The starting design is a nanobody that sets its three CDRs against a helix of the target, the loop after it and the strand that follows. The target is an Mth938-like domain-containing protein from Gammaproteobacteria. Every structure and binding effect described here is computed, and none is measured.

Target: MQFSKEKNLDTSIRSVESGRILVGEEYISHSLVLNADEIIGRWMGPNADHTSFDQIKYILEKEPDVIIFGTGDKSVIPQRNLVFDLAKKNIGIEVMTSTAAAKTFNILISEGRNPVAIIIID

Starting nanobody: QVQLVESGGGLVQPGGSLRLSCVASGFTSSDYIQNWFRQAPGKEREFVAGVYTSSNLIYYADSVKGRFTVSRDDAKNTVYLQMNSLKPEDTGVYYCKRKDFGSGLALWGQGTQVTVSS

Computed backbone of the complex, before any changes:
């Protein structure tokens, strides 16, 4: 069941805090996946260093040009095969702390680009 | 105006070599993914090799590893495909495709024909 009513959802990430993230006017206390139009869902997968292409393949239905992966408080290195599989489809992936990912995501959506962000919330 | 232009195709004997060029005009960014694809008659276009500049990655399809090399010259906005030890199976139209992260644009080139035949 969808509780949503028609509203102009703002998916801008207004803050990243310990244990939660403010998206538009809603605090969310779990890892999530979002684009310019919607919160796509809860992220149930691992951090970027253990994420496989199969775990993010469903995101490709949103036709992203880049995936922004926020890794929480510390940097990790993504698996090479993940980067390769996306690059073969001309899709970029950039991995950074969740705070940096939020800032990058906001910039890209304000420019009219088509990112998808995966944000780890501890 | 932005465009990609492939060149360097031709007719070559098995075991020979060719060097393809893909010149990107109208782009100023150094942050891009540029892939080579090929299409044989009656077949689907398939990935051959590519470069993802910000990740410093060069990658190849298994069928061409060890025979083909991707390189680039950023001063000329050109990505190259050096093709050695060519086989009849390498025959097809070779296309480059660029996703440019500075402009957000994705473009295909028009293709260049490679024919490997005795």

Numbering runs sequentially along each chain, with no antibody scheme. The binder's F47, L57 and Y59 cover the target helix at V83, F84, A87 and K88. Its I33, N35, K97 and K99 gather around target N90 in the loop, while its Y52 and F101 meet the strand at G92. Binder D31 lies near the like charge of target E94.

The first candidate makes the substitution A106L in CDR3, where the alanine has no stable contact with the target. It is predicted to bind far better and becomes the incumbent, the design on which further substitutions are made. The leucine reaches target N90, and binder D31 is no longer close to target E94. The larger side chain probably fills a space beside N90 that alanine leaves open.

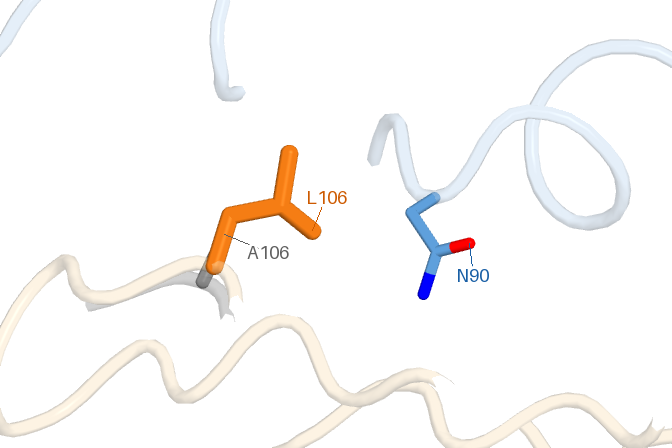
A106L beside target N90, with the old side chain in gray, the new one in orange and the target in blue. These views use one predicted model apiece and draw its polar contacts as dashes; the description keeps to bonds found in a majority of the models.

Y52D replaces a CDR2 tyrosine that lies against target V83, A87 and G92 and hydrogen-bonds to E94 and the I93 backbone. This is expected to hurt badly, and the model finds no reliable placement for the binder. Aspartate presumably cannot cover the ring's nonpolar footprint, and it would bring negative charge toward E94.

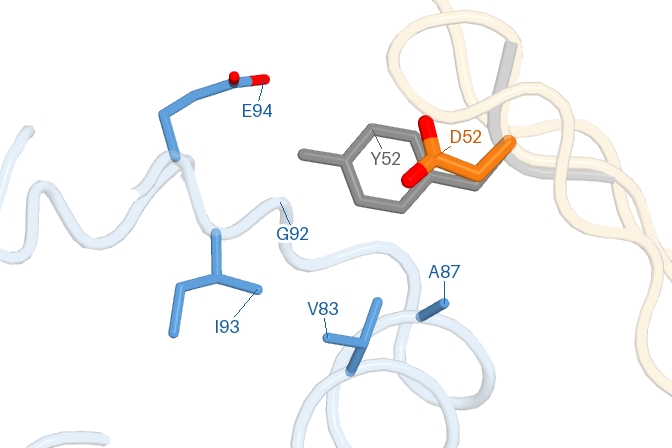
Y52D laid onto the earlier pose, with target V83, A87, G92, I93 and E94.

In CDR3, F101R alters a residue whose only steady contact is a hydrogen bond from its backbone to target R113. By the model, the candidate is far less likely to bind. No convincing pose emerges. A backbone bond alone does not explain this sensitivity, though the new arginine might be repelled by R113.

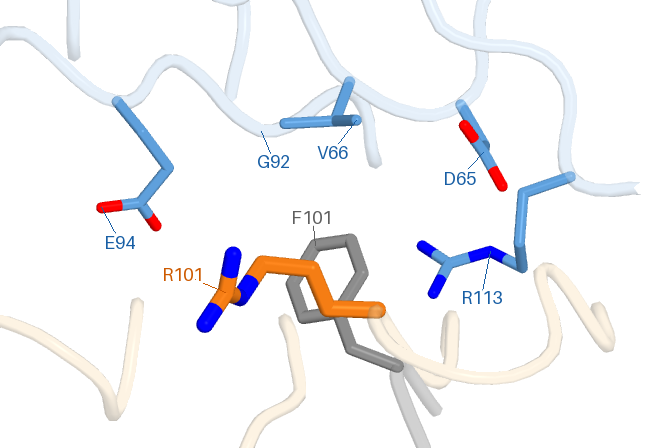
F101R laid onto the earlier pose, near target D65, V66, G92, E94 and R113.

N35Q and Y59K come together. In CDR1, N35 hydrogen-bonds to target N90 and the backbone of A87 and K88; in CDR2, Y59 rests on target F84, A87 and K88. The pair is predicted to bind much worse. The nanobody now sits differently, with Q35 grazing target E63 and K59 forming a salt bridge to target E61. The new ion pair seems a poor exchange for the hold on the helix, but neither substitution can be singled out.

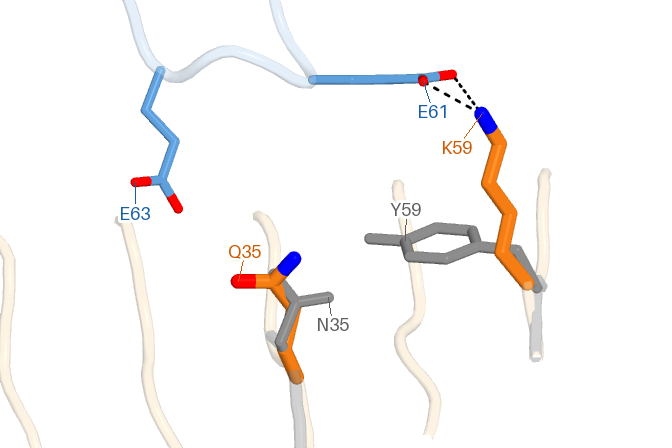
N35Q and Y59K near target E61 and E63, with the old binder laid onto the new pose.

S103T adds a methyl group to a CDR3 serine that makes no lasting contact. Predicted binding is essentially unchanged, and the incumbent stays. Threonine does not engage the target either, which is probably why the swap matters so little.

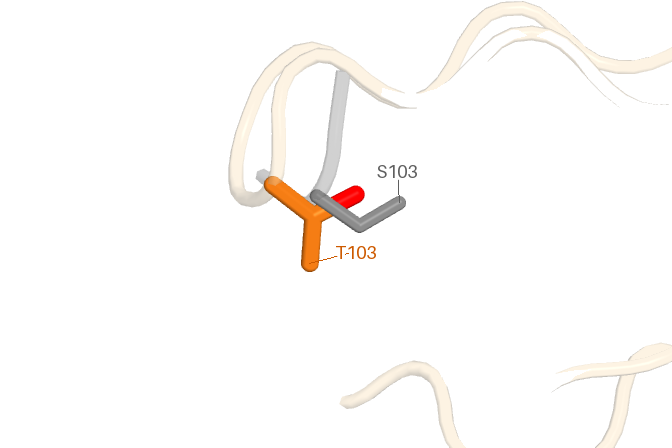
S103T, with no target residue close enough to draw.

The next candidate combines S54L and K99R. The CDR2 serine hydrogen-bonds to target E94, while the CDR3 lysine lies against target D65 and N90 and forms a salt bridge with D65. Together they are expected to help, and both join A106L in the incumbent. L54 now leans on E94. R99 keeps the lysine's packing but trades the salt bridge for hydrogen bonds to the backbone of target P64 and N90. Arginine's several donors plausibly suit these loop carbonyls, although this candidate alone cannot divide the credit.

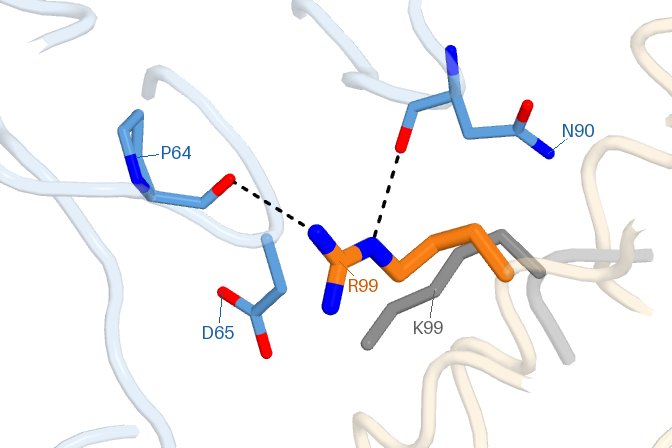
K99R with target P64, D65 and N90.

F101R is tried on this new incumbent, in which the phenylalanine rests on target G92 as well as keeping its backbone bond to R113. The candidate is predicted to bind far worse and has no dependable pose. Glycine leaves the strand's flat backbone exposed, a surface likely to suit a ring better than a flexible, charged chain.

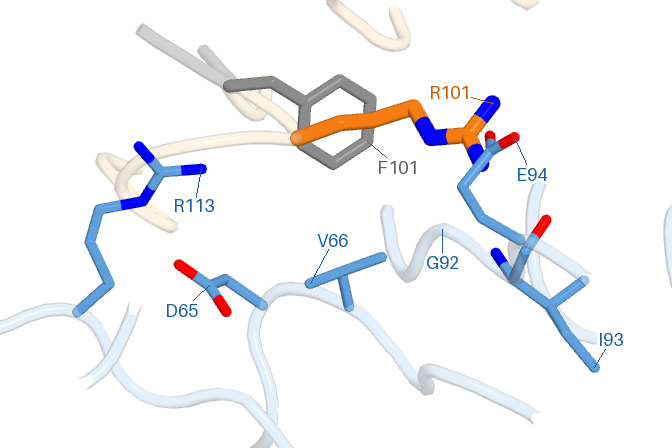
F101R laid onto the earlier pose, among target D65, V66, G92, I93, E94 and R113.

L57P and Y59T both fall in CDR2. The leucine touches target V83 and F84, and the tyrosine covers F84, A87 and K88 while hydrogen-bonding to the A87 backbone. The model makes binding much less likely and cannot settle on a placement. Proline may distort the binder's backbone, and threonine may be too short to cover the helix; either could be responsible.

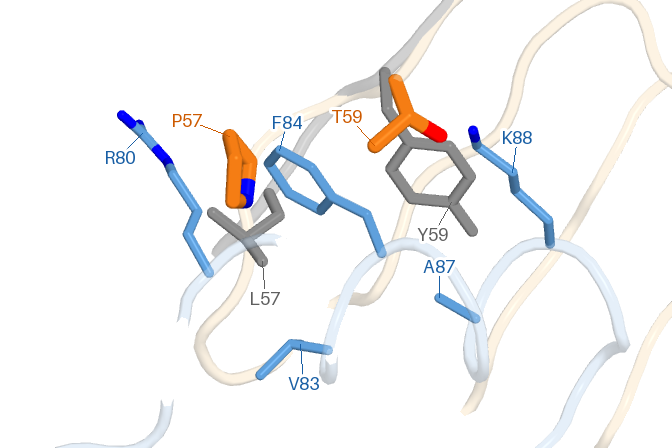
L57P and Y59T laid onto the earlier pose, against target R80, V83, F84, A87 and K88.

Y59H changes only that tyrosine, with its contacts to target F84, A87 and K88. It is expected to hurt severely, and no well-defined complex results. Histidine is aromatic but smaller and more polar, so it probably neither covers the patch nor reaches the backbone as tyrosine does.

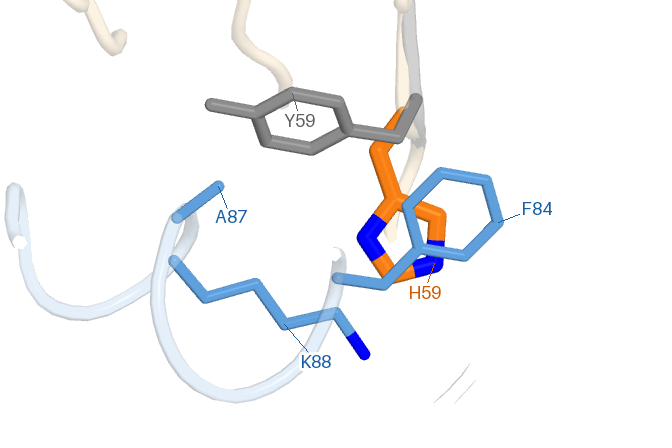
Y59H laid onto the earlier pose, with target F84, A87 and K88.

Another candidate pairs K97R with F101H in CDR3. The lysine lies against target N90 and makes a backbone hydrogen bond with it, and the phenylalanine contacts target G92 and R113. Predicted binding is far worse, with the pose left uncertain. Arginine could crowd N90, or histidine could be too polar for the surface at G92, but the two effects are not separated.

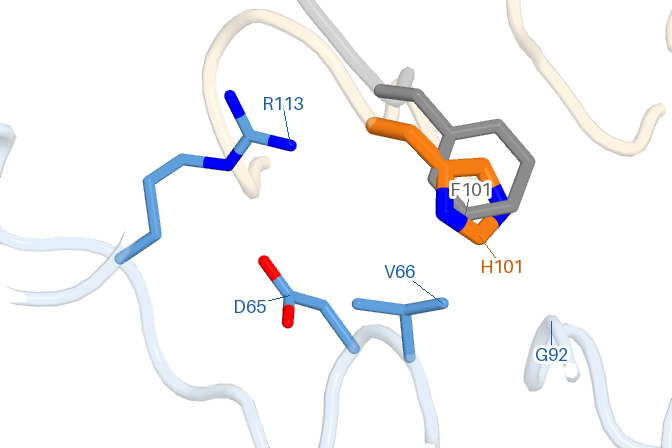
F101H laid onto the earlier pose, with target D65, V66, G92 and R113.

G104D gives a side chain to a CDR3 glycine that only brushes target D65 and R113. This candidate is far less likely to bind, by the model, which offers no trustworthy pose. Such light contacts hardly account for that. The loop may need glycine's conformational freedom, or the carboxylate may come too close to D65.

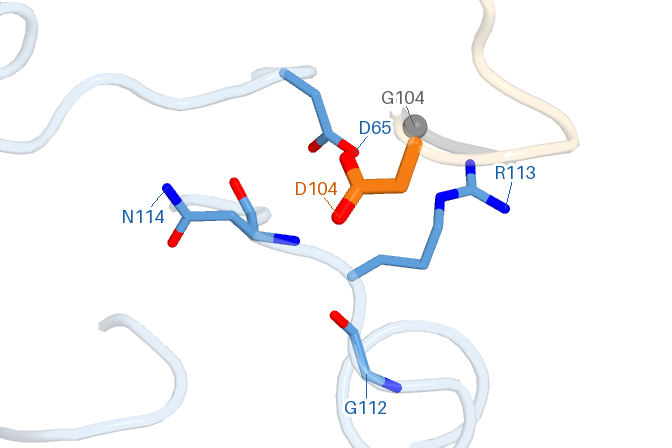
G104D laid onto the earlier pose, near target D65, G112, R113 and N114.

N35S shortens the CDR1 asparagine that bonds to target N90 and the backbone of A87 and K88. The substitution is expected to hurt greatly, and the binder loses its defined position. An amide can donate and accept hydrogen bonds across the end of the helix, a span that serine's hydroxyl probably cannot bridge.

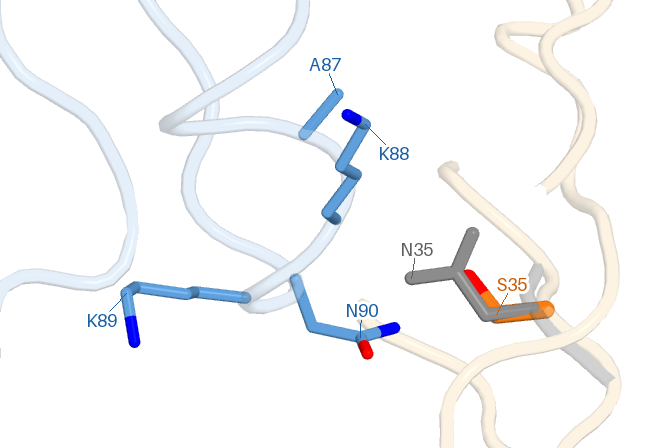
N35S laid onto the earlier pose, with target A87, K88, K89 and N90.

Nearby in CDR1, I33L moves the branch point of a side chain nestled against target A87, N90 and I91, at a residue that also makes a backbone hydrogen bond to N90. It is predicted to bind much worse. Leucine keeps all those contacts, and the only loss is between binder Y52 and target A87. The contacts leave so large an effect mostly unexplained, though isoleucine's exact shape may help seat its neighbours.

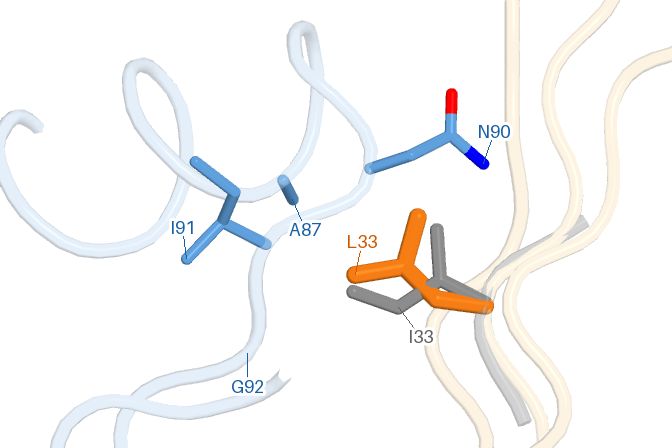
I33L with target A87, N90, I91 and G92.

R99K restores the original lysine while keeping L54. The arginine it replaces lies on target D65 and N90 and bonds to the backbone of P64 and N90. By the model, the reversion is less likely to bind, so arginine stays. Lysine recovers the D65 salt bridge but loses the backbone bonds. This isolates a benefit from R99 and suggests that those bonds are worth more here than the ion pair.

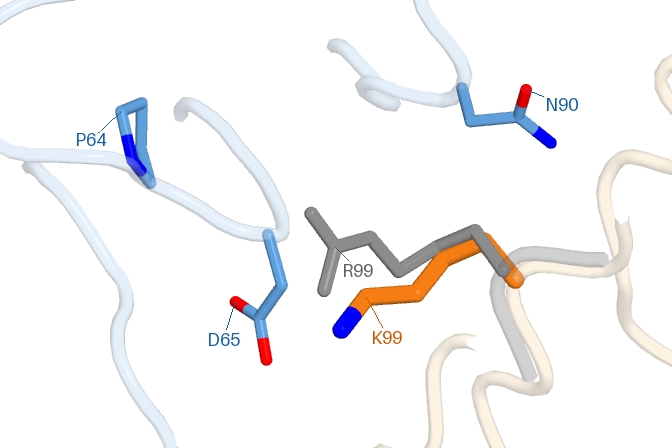
R99K with target P64, D65 and N90.

L54P replaces the CDR2 leucine that leans on target E94. The predicted effect on binding is a large loss. Proline makes no steady contact, binder Y52 loses its packing with target G92 and its bond to E94, and binder I33 loses its backbone bond to N90. Proline's constrained backbone probably reshapes CDR2 and shifts how the binder sits.

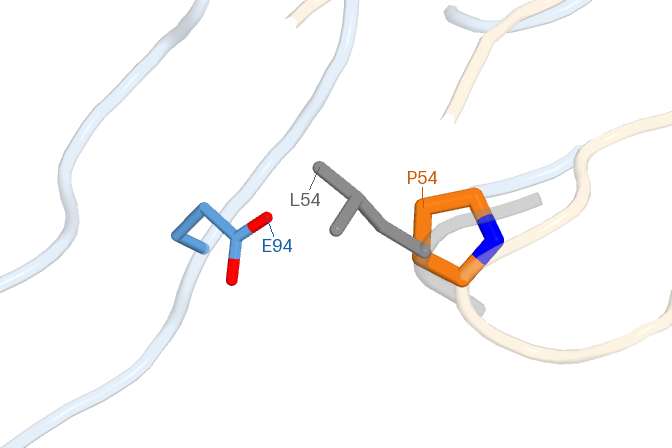
L54P beside target E94.

One position along, S55Y enlarges a serine that only skims target V83 and E94. This candidate is predicted to bind better and becomes the incumbent. The tyrosine lies against target P78 and V83 and hydrogen-bonds to the I93 backbone. Binder Y52 gives up its bond to target E94, and binder D31 again approaches that like charge, but the added nonpolar coverage and backbone bond appear to outweigh both.

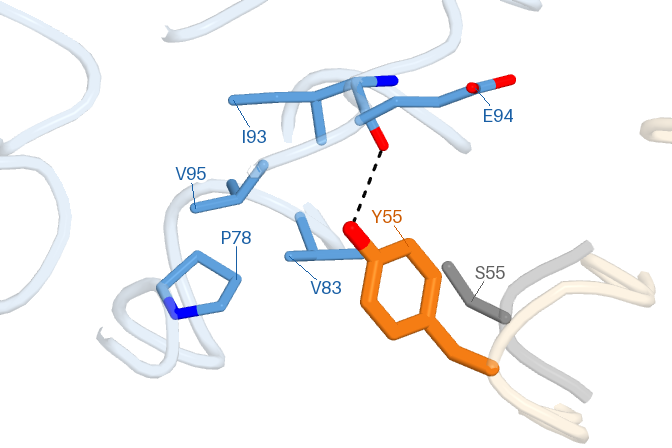
S55Y with target P78, V83, I93, E94 and V95.

Y52H and F101L are then made together. The tyrosine covers target V83, A87 and G92 and bonds to the I93 backbone; the phenylalanine now touches target V66 as well as G92, and keeps its backbone bond to R113. The pair is expected to hurt and is not kept. H52 retains only A87, and L101 makes just glancing contact with G92 and R113. Binder G102 and S103 gain backbone bonds to R113, and D31 is no longer near target E94, but this apparently fails to repay the packing lost across the two positions.

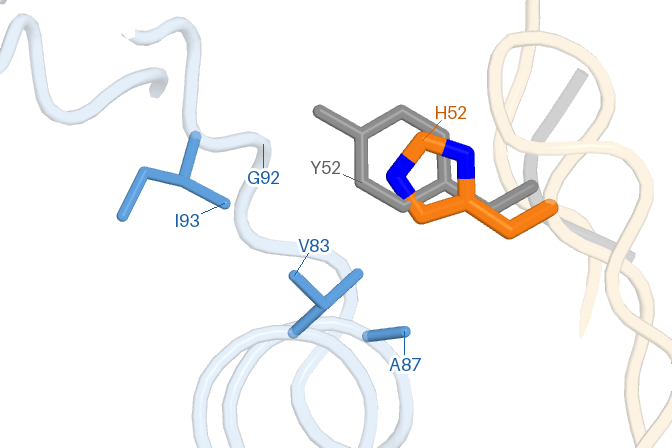
Y52H with target V83, A87, G92 and I93.

The best design overall carries S54L, S55Y, K99R and A106L. It is predicted to bind far better than the starting nanobody, and its interface is modelled with confidence.

Final nanobody: QVQLVESGGGLVQPGGSLRLSCVASGFTSSDYIQNWFRQAPGKEREFVAGVYTLYNLIYYADSVKGRFTVSRDDAKNTVYLQMNSLKPEDTGVYYCKRRDFGSGLLLWGQGTQVTVSS

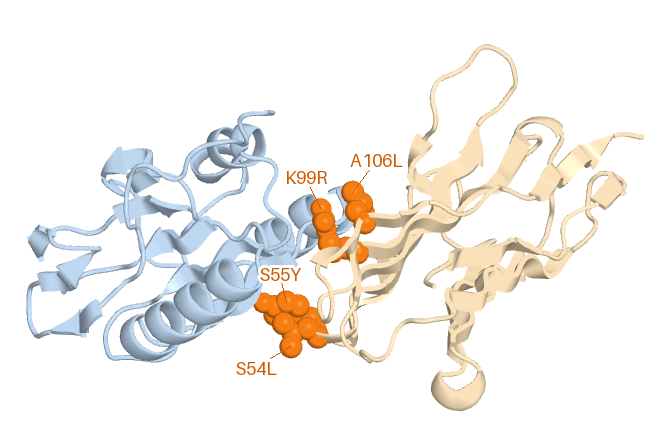
The final complex, with the target in pale blue, the binder in pale orange and the side chains that differ from the start as orange spheres.

The predictions favor a binder that closely surrounds target N90. That means isoleucine at binder position 33, asparagine at 35 to bond across the helix end, arginine at 99 to reach the loop backbone, and leucine at 106 to extend the packing. Binder K97 belongs to this cluster too, though it is never changed alone.

Around that centre, the model prefers large aromatic side chains on the binder: Y59 on the helix at target F84, A87 and K88, Y52 and Y55 spanning target V83 and the I93 backbone, and F101 over target V66 and G92. Leucine is accommodated at binder position 54, with no separate evidence of benefit, and 103 accepts serine or threonine.

The predictions argue against smaller or charged replacements for the rings at 52, 59 and 101, proline in the contacting stretch of CDR2, aspartate at 104, and even conservative swaps at 33 and 35. On this surface they reward close packing and hydrogen bonds to the target's backbone more than added salt bridges.